Nanobody variants against a bacterial DUF433 domain-containing protein

Target, a bacterial DUF433 domain-containing protein: MGTLDQHIDVTPGIVGGKPRIAGHRITVSDIVIWHDRMGKSADEIATEYDLSLSDIHAALAYYFDHRSEIDQTINDGREFLDALRKTTPSKLASKINQNRAA

Starting nanobody: DVQLVESGGGLVQPGGSLRLSCAASGRTSGIMIMGWFRQAPGKEREFIGAIVIYLDETYYAVSEKGRFTISRDNSKNTLYLQMNSLRPEDTAVYYCAANRGWYGGSFLNNPDYWGQGTLVTVSS

The predicted pose of the binder on its target:
Amino acid sequence: MGTLDQHIDVTPGIVGGKPRIAGHRITVSDIVIWHDRMGKSADEIATEYDLSLSDIHAALAYYFDHRSEIDQTINDGREFLDALRKTTPSKLASKINQNRAA
Amino acid sequence: DVQLVESGGGLVQPGGSLRLSCAASGRTSGIMIMGWFRQAPGKEREFIGAIVIYLDETYYAVSEKGRFTISRDNSKNTLYLQMNSLRPEDTAVYYCAANRGWYGGSFLNNPDYWGQGTLVTVSS
Repeated sequence: MGTLDQHIDVTPGIVGGKPRIAGHRITVSDIVIWHDRMGKSADEIATEYDLSLSDIHAALAYYFDHRSEIDQTINDGREFLDALRKTTPSKLASKINQNRAA
Repeated sequence: DVQLVESGGGLVQPGGSLRLSCAASGRTSGIMIMGWFRQAPGKEREFIGAIVIYLDETYYAVSEKGRFTISRDNSKNTLYLQMNSLRPEDTAVYYCAANRGWYGGSFLNNPDYWGQGTLVTVSS
């Protein structure tokens, strides 16, 4: 029961079971991409996405503990390609804007 | 939050070309994926293609291979769809979509943000 367990959840069926910030759909991969690939500081991410600095640093620490898994996902685009290959592209067509009615 | 506005639709003859634009505004920082869908009358919406911005790579539905090209202009937060060799069956409302999250599978099924669409009519 480590302090990092309070910040990071892995839940089957939520964002594909990918590690995420507890209480959010923001994944560890999202944090790594924003921070390391897009050059956003932890402060910028915290402000823009309403996260604590503890959340962000926990995600980065989790990343270093799982680097090969997460790097592979980020670098290959493989999840997007796999999803595209499984498609009938119109399978779950979304309603436009849900017309604000939603 | 994020607003997407498509433009460039109109009437074009079969065999013609058209370039659509999608301007993103608002909280556009951190957008990871942008792409195009279309919906013909009486049909379900279908995916055309997308760019994964941090990879600078484009992906297309197999059915649109070779006729449509997606590109973007980083300085203007604008996504383009160049459509060539247009056919009457390309008649549809074309929609721009975007996600801020990495999880690209959700983009194909339920993008976070949609534009209002631009009508393309291909008719002689």

The site is largely helical. At the outset, the nanobody's CDR1 lies by target D30, I33, W34, K40 and E48, while its F47, Y59 and L108 cover a hydrophobic stretch around target F80, L81 and L84. Numbering is sequential along each chain, with no antibody scheme, and residues belong to the nanobody unless marked as the target's. All structures and binding effects are computed estimates that await experimental testing.

Design 1 combines A50L, Y59Q and Y103S and scores below the starting nanobody, which remains the template, the best design so far. Y59 in CDR2 originally rests on target F80 and L81, whereas A50 and Y103 make only glancing contacts. Losing that ring may matter, but the variant cannot be placed reliably enough to tell.

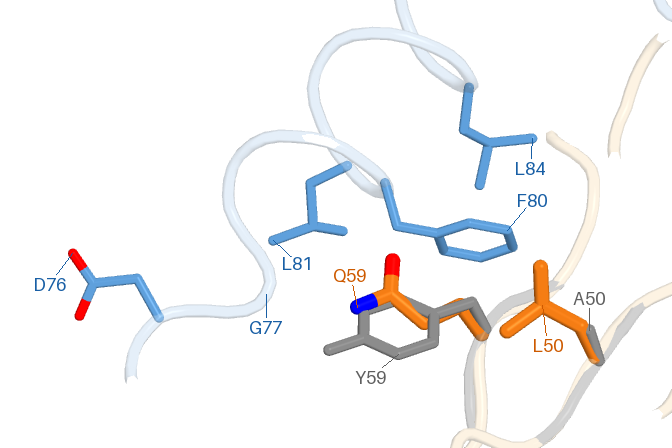
Y59Q and A50L overlaid on the earlier pose, with old side chains in gray, new ones in orange and target residues, including F80, L81 and L84, in blue. The close-ups each come from a single predicted structure, whose polar contacts are dashed; a bond that most other predictions lack is treated as absent in the text.

Design 2, with G30F, Y59T and Y103F, is predicted to stabilize the complex and becomes the template. In a shifted pose, position 30 in CDR1 keeps its backbone hydrogen bond to target W34 and now packs against target W34, K40, E44, I45, E48 and Y49. The ring plausibly covers aromatic and aliphatic surface that glycine leaves bare. T59 meets target L84 and F103 meets target R25, so the credit may be shared.

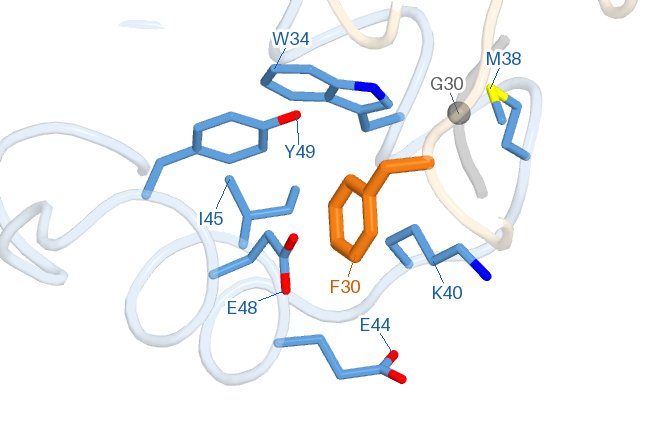
G30F among target W34, K40, E44, I45, E48 and Y49.

Design 3 introduces F30K, I33L and F103E and scores far below the template. No dependable pose emerges. Nanobody I33 has no persistent contact to lose, so the likelier cause is putting charges in place of the rings that lie against target W34 and R25.

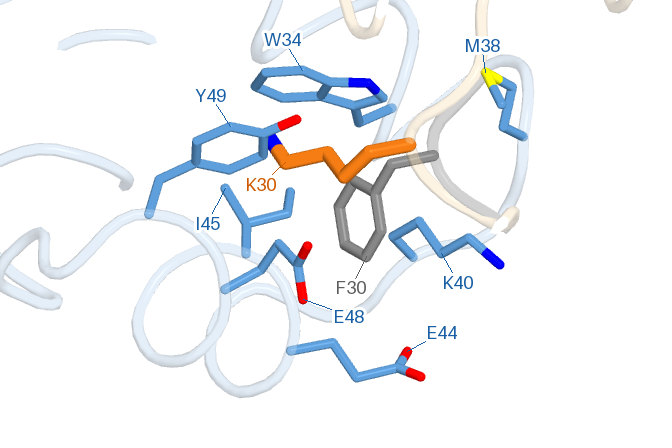
F30K overlaid on the earlier pose, near target W34, I45 and Y49.

Design 4 carries F30G, M32G and T59Y and is predicted to diminish binding sharply. Its placement is uncertain. The glycines remove both the F30 ring and the methionine that covers target D30, I33 and W34, probably leaving CDR1 more flexible and with little to bury.

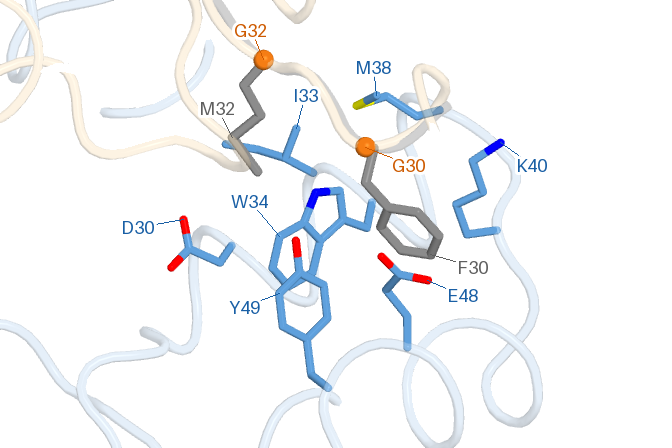
F30G and M32G overlaid on the earlier pose, near target D30, I33 and W34.

Design 5, with F30Y, R100G and G105Y, scores about level with the template, which is retained. Y30 preserves most of the ring's packing and adds a hydrogen bond to the backbone of target E44. The pose shifts, R100's salt bridge to target E48 disappears, and Y105 only grazes target A83. Tyrosine appears acceptable at position 30, although gains and losses may cancel.

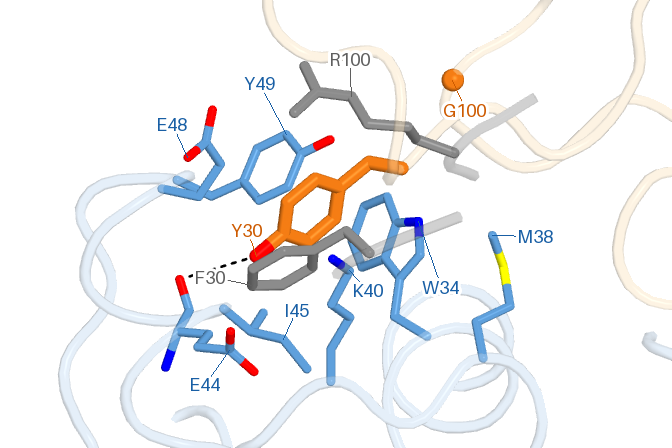
F30Y and R100G beside target W34, E44, E48 and Y49.

Design 6 makes the changes S29L, Y54F and W102F and underperforms in silico. L29 keeps the backbone bond to target K40, and F54 adds contacts with target R37 and I74. As the pose shifts, however, position 102 in CDR3 trades its backbone hydrogen bond to target D30 for packing against target E79 and F80, a possible source of the decline.

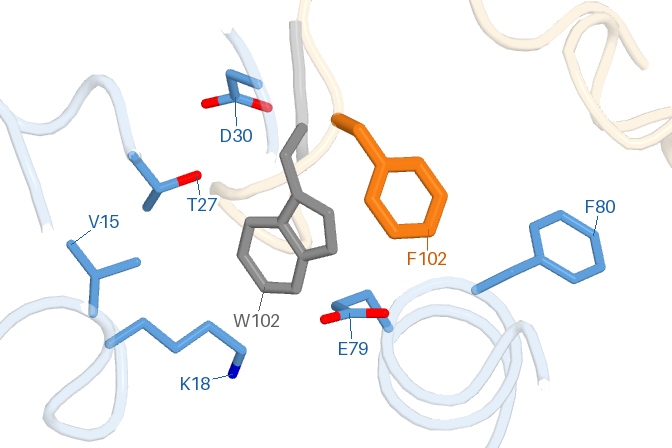
W102F with target D30, E79 and F80.

Design 7 combines R27T, T59I and L108K and leaves predicted binding essentially unchanged, so the template stays. T27 replaces a salt bridge to target E48 with a hydrogen bond. K108 gives up most of leucine's contact with target F80 and L84, while I59 settles against target L81 and R85, perhaps compensating.

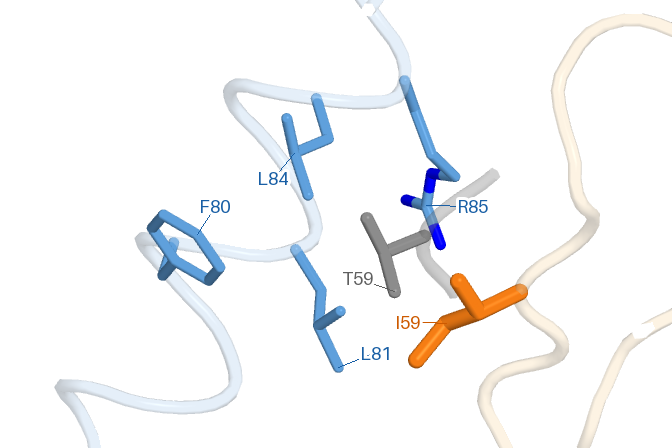
T59I beside target L81, L84 and R85.

Design 8, with F30G, I31P and F103Y, is predicted to destabilize the complex severely. The variant has no reliable pose. Removing the F30 ring again strips away the packing around target W34 and Y49, and a proline next door may distort CDR1.

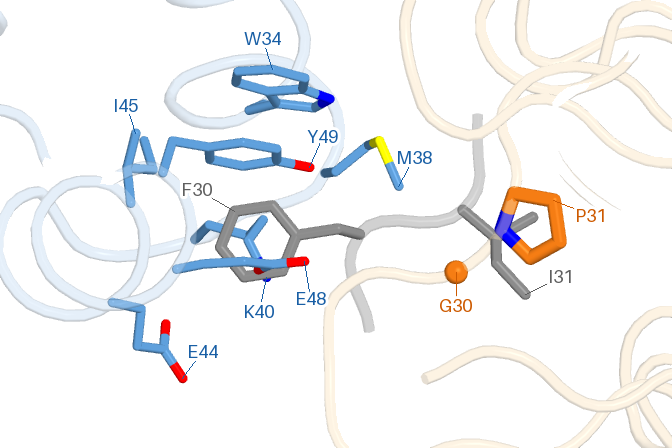
F30G and I31P near target W34, M38 and Y49.

Design 9 introduces Y54F, G101S and G104D and outperforms the template in silico, replacing it. Y54 contacts target I33 and M38, and F54 extends this to target R37 and I74, suggesting that this largely nonpolar surface suits a ring without a hydroxyl. S101 and D104 make little or no contact. The pose also shifts, giving hydrogen bonds from T59 to target L81 and D82 and from V62 to target L84. Y54F also appears in the lower-scoring design 6, so it does not ensure a gain.

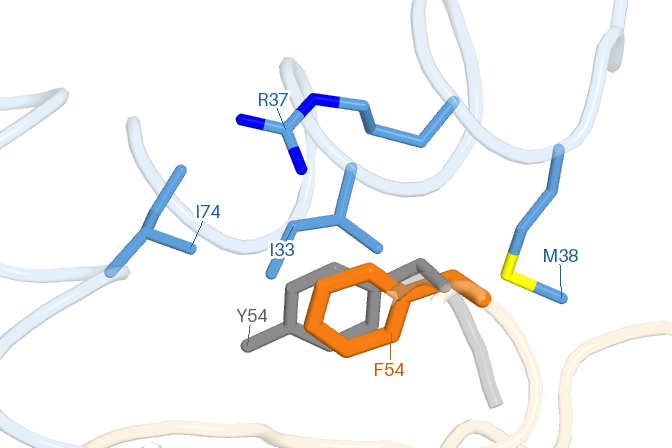
Y54F among target I33, R37, M38 and I74.

Design 10 carries S29P, S106N and L108P and scores far below the new template. Proline lacks an amide hydrogen, consistent with the loss of position 29's backbone bond to target K40. Where L108 covers target F80, L81 and L84, P108 reaches only the last. N106 makes no lasting contact, and the altered pose loses the hydrogen bonds to target D82 and L84.

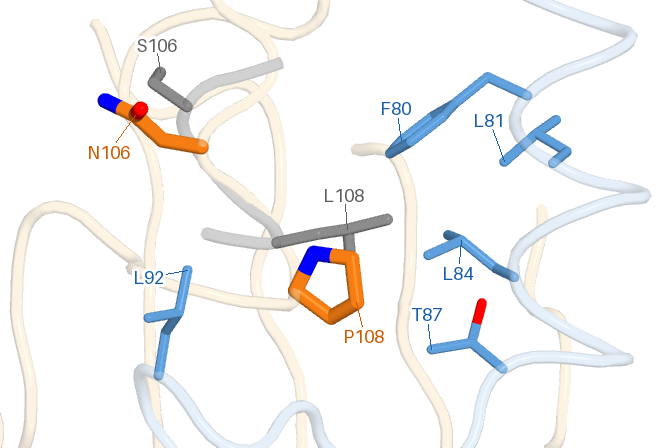
L108P and S106N near target F80, L81 and L84.

Design 11, with N99Q, R100W and S106N, performs on a par with the template in silico and is not carried forward. W100 in CDR3 exchanges arginine's salt bridge to target E48 and hydrogen bond to target Y49 for packing against target I26, W34 and Y49. This nonpolar contact may offset the lost polar bonds. Neither Q99 nor N106 engages the target consistently.

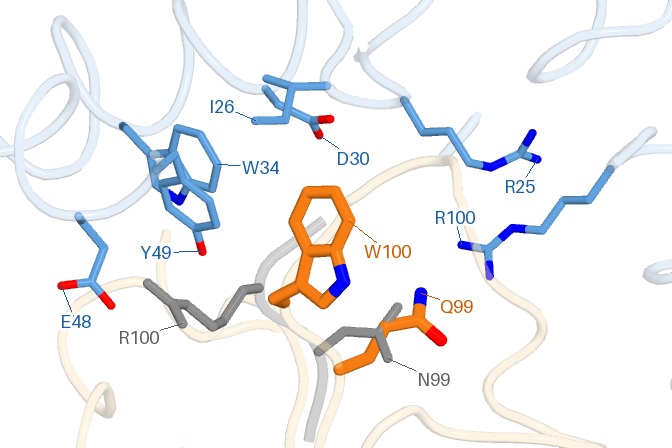
R100W and N99Q with target I26, W34, E48 and Y49.

Design 12 combines S29P, R100W and L108P and is predicted to diminish binding. W100 again reaches target I26 and W34, and P108 finds target F80, L84 and L92 in a shifted pose. P29 loses the backbone bond to target K40, a plausible liability shared with design 10.

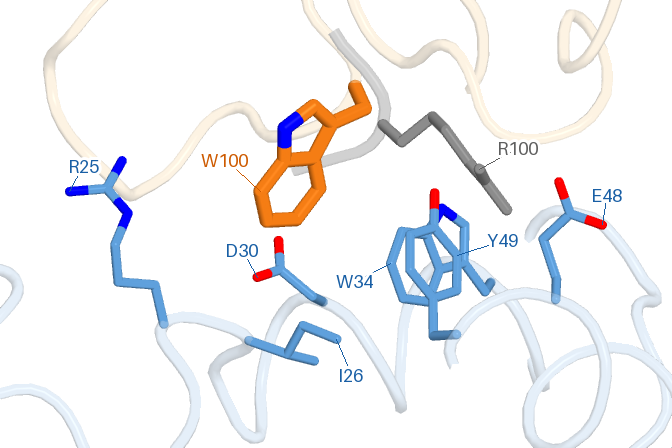
R100W beside target I26, W34 and E48.

Design 13 makes the changes S29P, I31L and R100W and scores below the template. L31 brushes target M38 just as isoleucine does, and W100 lies against target I26 and W34. The bond to target K40 is again missing. Because L108 is intact here, suspicion falls more firmly on P29, though it is not tested alone.

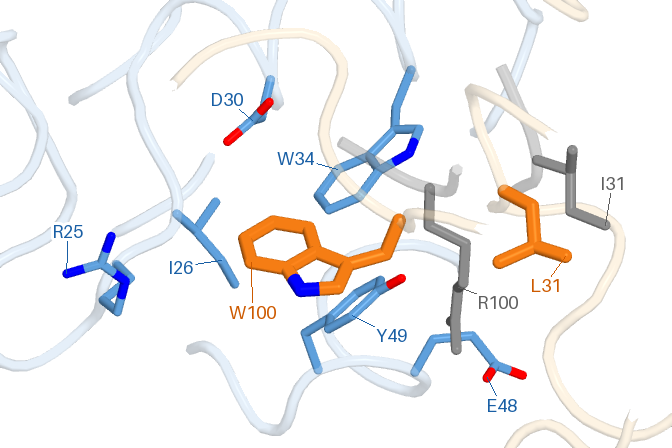
R100W and I31L near target I26, D30 and W34.

Design 14, with T59Y, N99Q and R100W, is predicted to boost binding and becomes the template. Y59 replaces threonine's hydrogen bonds with packing along target L81, D82 and R85. W100 contacts target I26 and W34, and F103 gains target F80 and L81. Design 11 shares Q99 and W100 without a gain, which points to the broad tyrosine ring, although the two designs also differ at position 106.

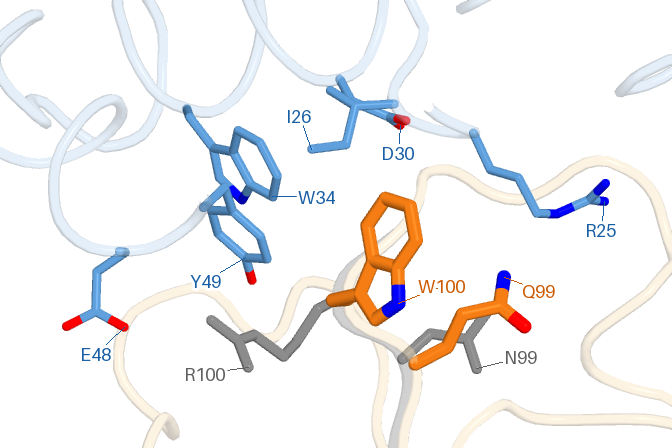
R100W and N99Q beside target I26, W34 and Y49.

Design 15 introduces F30T, F54D and F103H and greatly underperforms in silico. No trustworthy pose is found. In the template, these rings cover the patches around target W34, I33 and F80, respectively, and smaller or more polar side chains are probably poor substitutes on such surfaces.

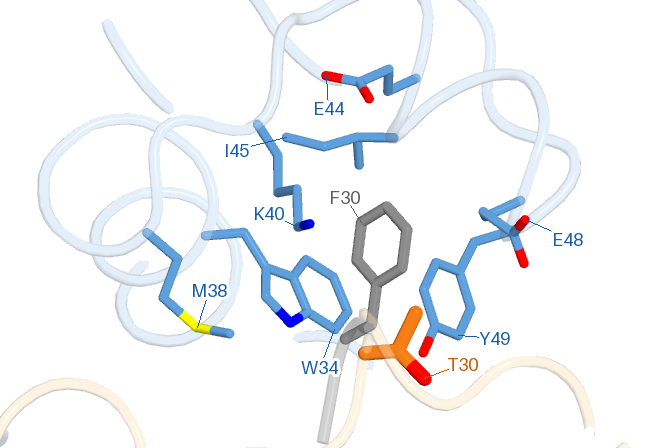
F30T overlaid on the earlier pose, near target W34, I45 and Y49.

Design 16 carries S29W, L55W and W100I and is predicted to destabilize the complex strongly. W29 leans on target K40 and E48 but loses the backbone bond, and I100 contacts target Y49 instead of target I26 and W34. W55 adds target I74 while W102 loses target R78, which may reflect crowding between the two tryptophans.

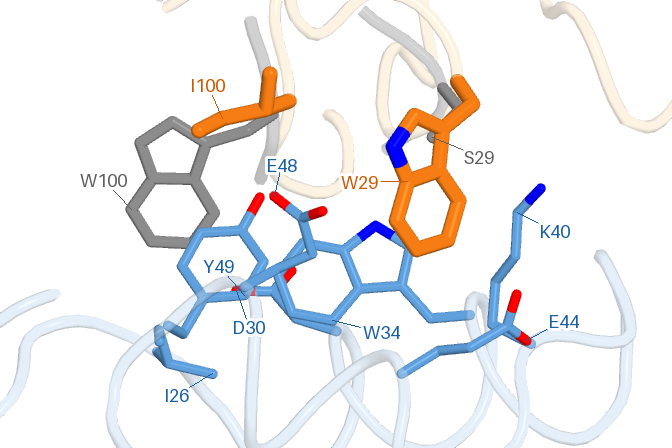
W100I and S29W with target I26, W34, K40, E48 and Y49.

Design 14 is the best overall and scores far above the start. It carries G30F, Y54F, N99Q, R100W, G101S, Y103F and G104D, with position 59 restored to tyrosine, and its interface is modeled with confidence.

Final nanobody: DVQLVESGGGLVQPGGSLRLSCAASGRTSFIMIMGWFRQAPGKEREFIGAIVIFLDETYYAVSEKGRFTISRDNSKNTLYLQMNSLRPEDTAVYYCAAQWSWFDGSFLNNPDYWGQGTLVTVSS

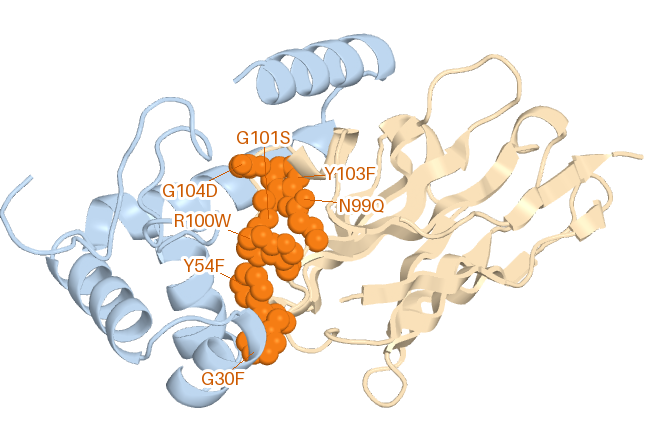
The whole final complex, with the target in pale blue, the nanobody in pale orange and side chains that differ from the start as orange spheres.

The predictions favor a binder that covers this target's nonpolar patches with aromatic side chains. Around target W34, that means phenylalanine or perhaps tyrosine at position 30, supported by M32 and by tryptophan at 100, where arginine also appears workable. F54 suits target I33 and M38, while W102, F103, Y59, L108 and F47 line the helix from target I74 to R85. Polar contacts complete the modeled interface: backbone hydrogen bonds from S29, F30 and W102 to target K40, W34 and D30, and salt bridges from R27, E57 and D104 to target E48, R78 and K18, respectively. With the caveat that changes are assessed in groups, the predictions disfavor small or charged residues at position 30, replacing S29 (especially with proline or tryptophan), and exchanging the interface rings for small polar or charged side chains.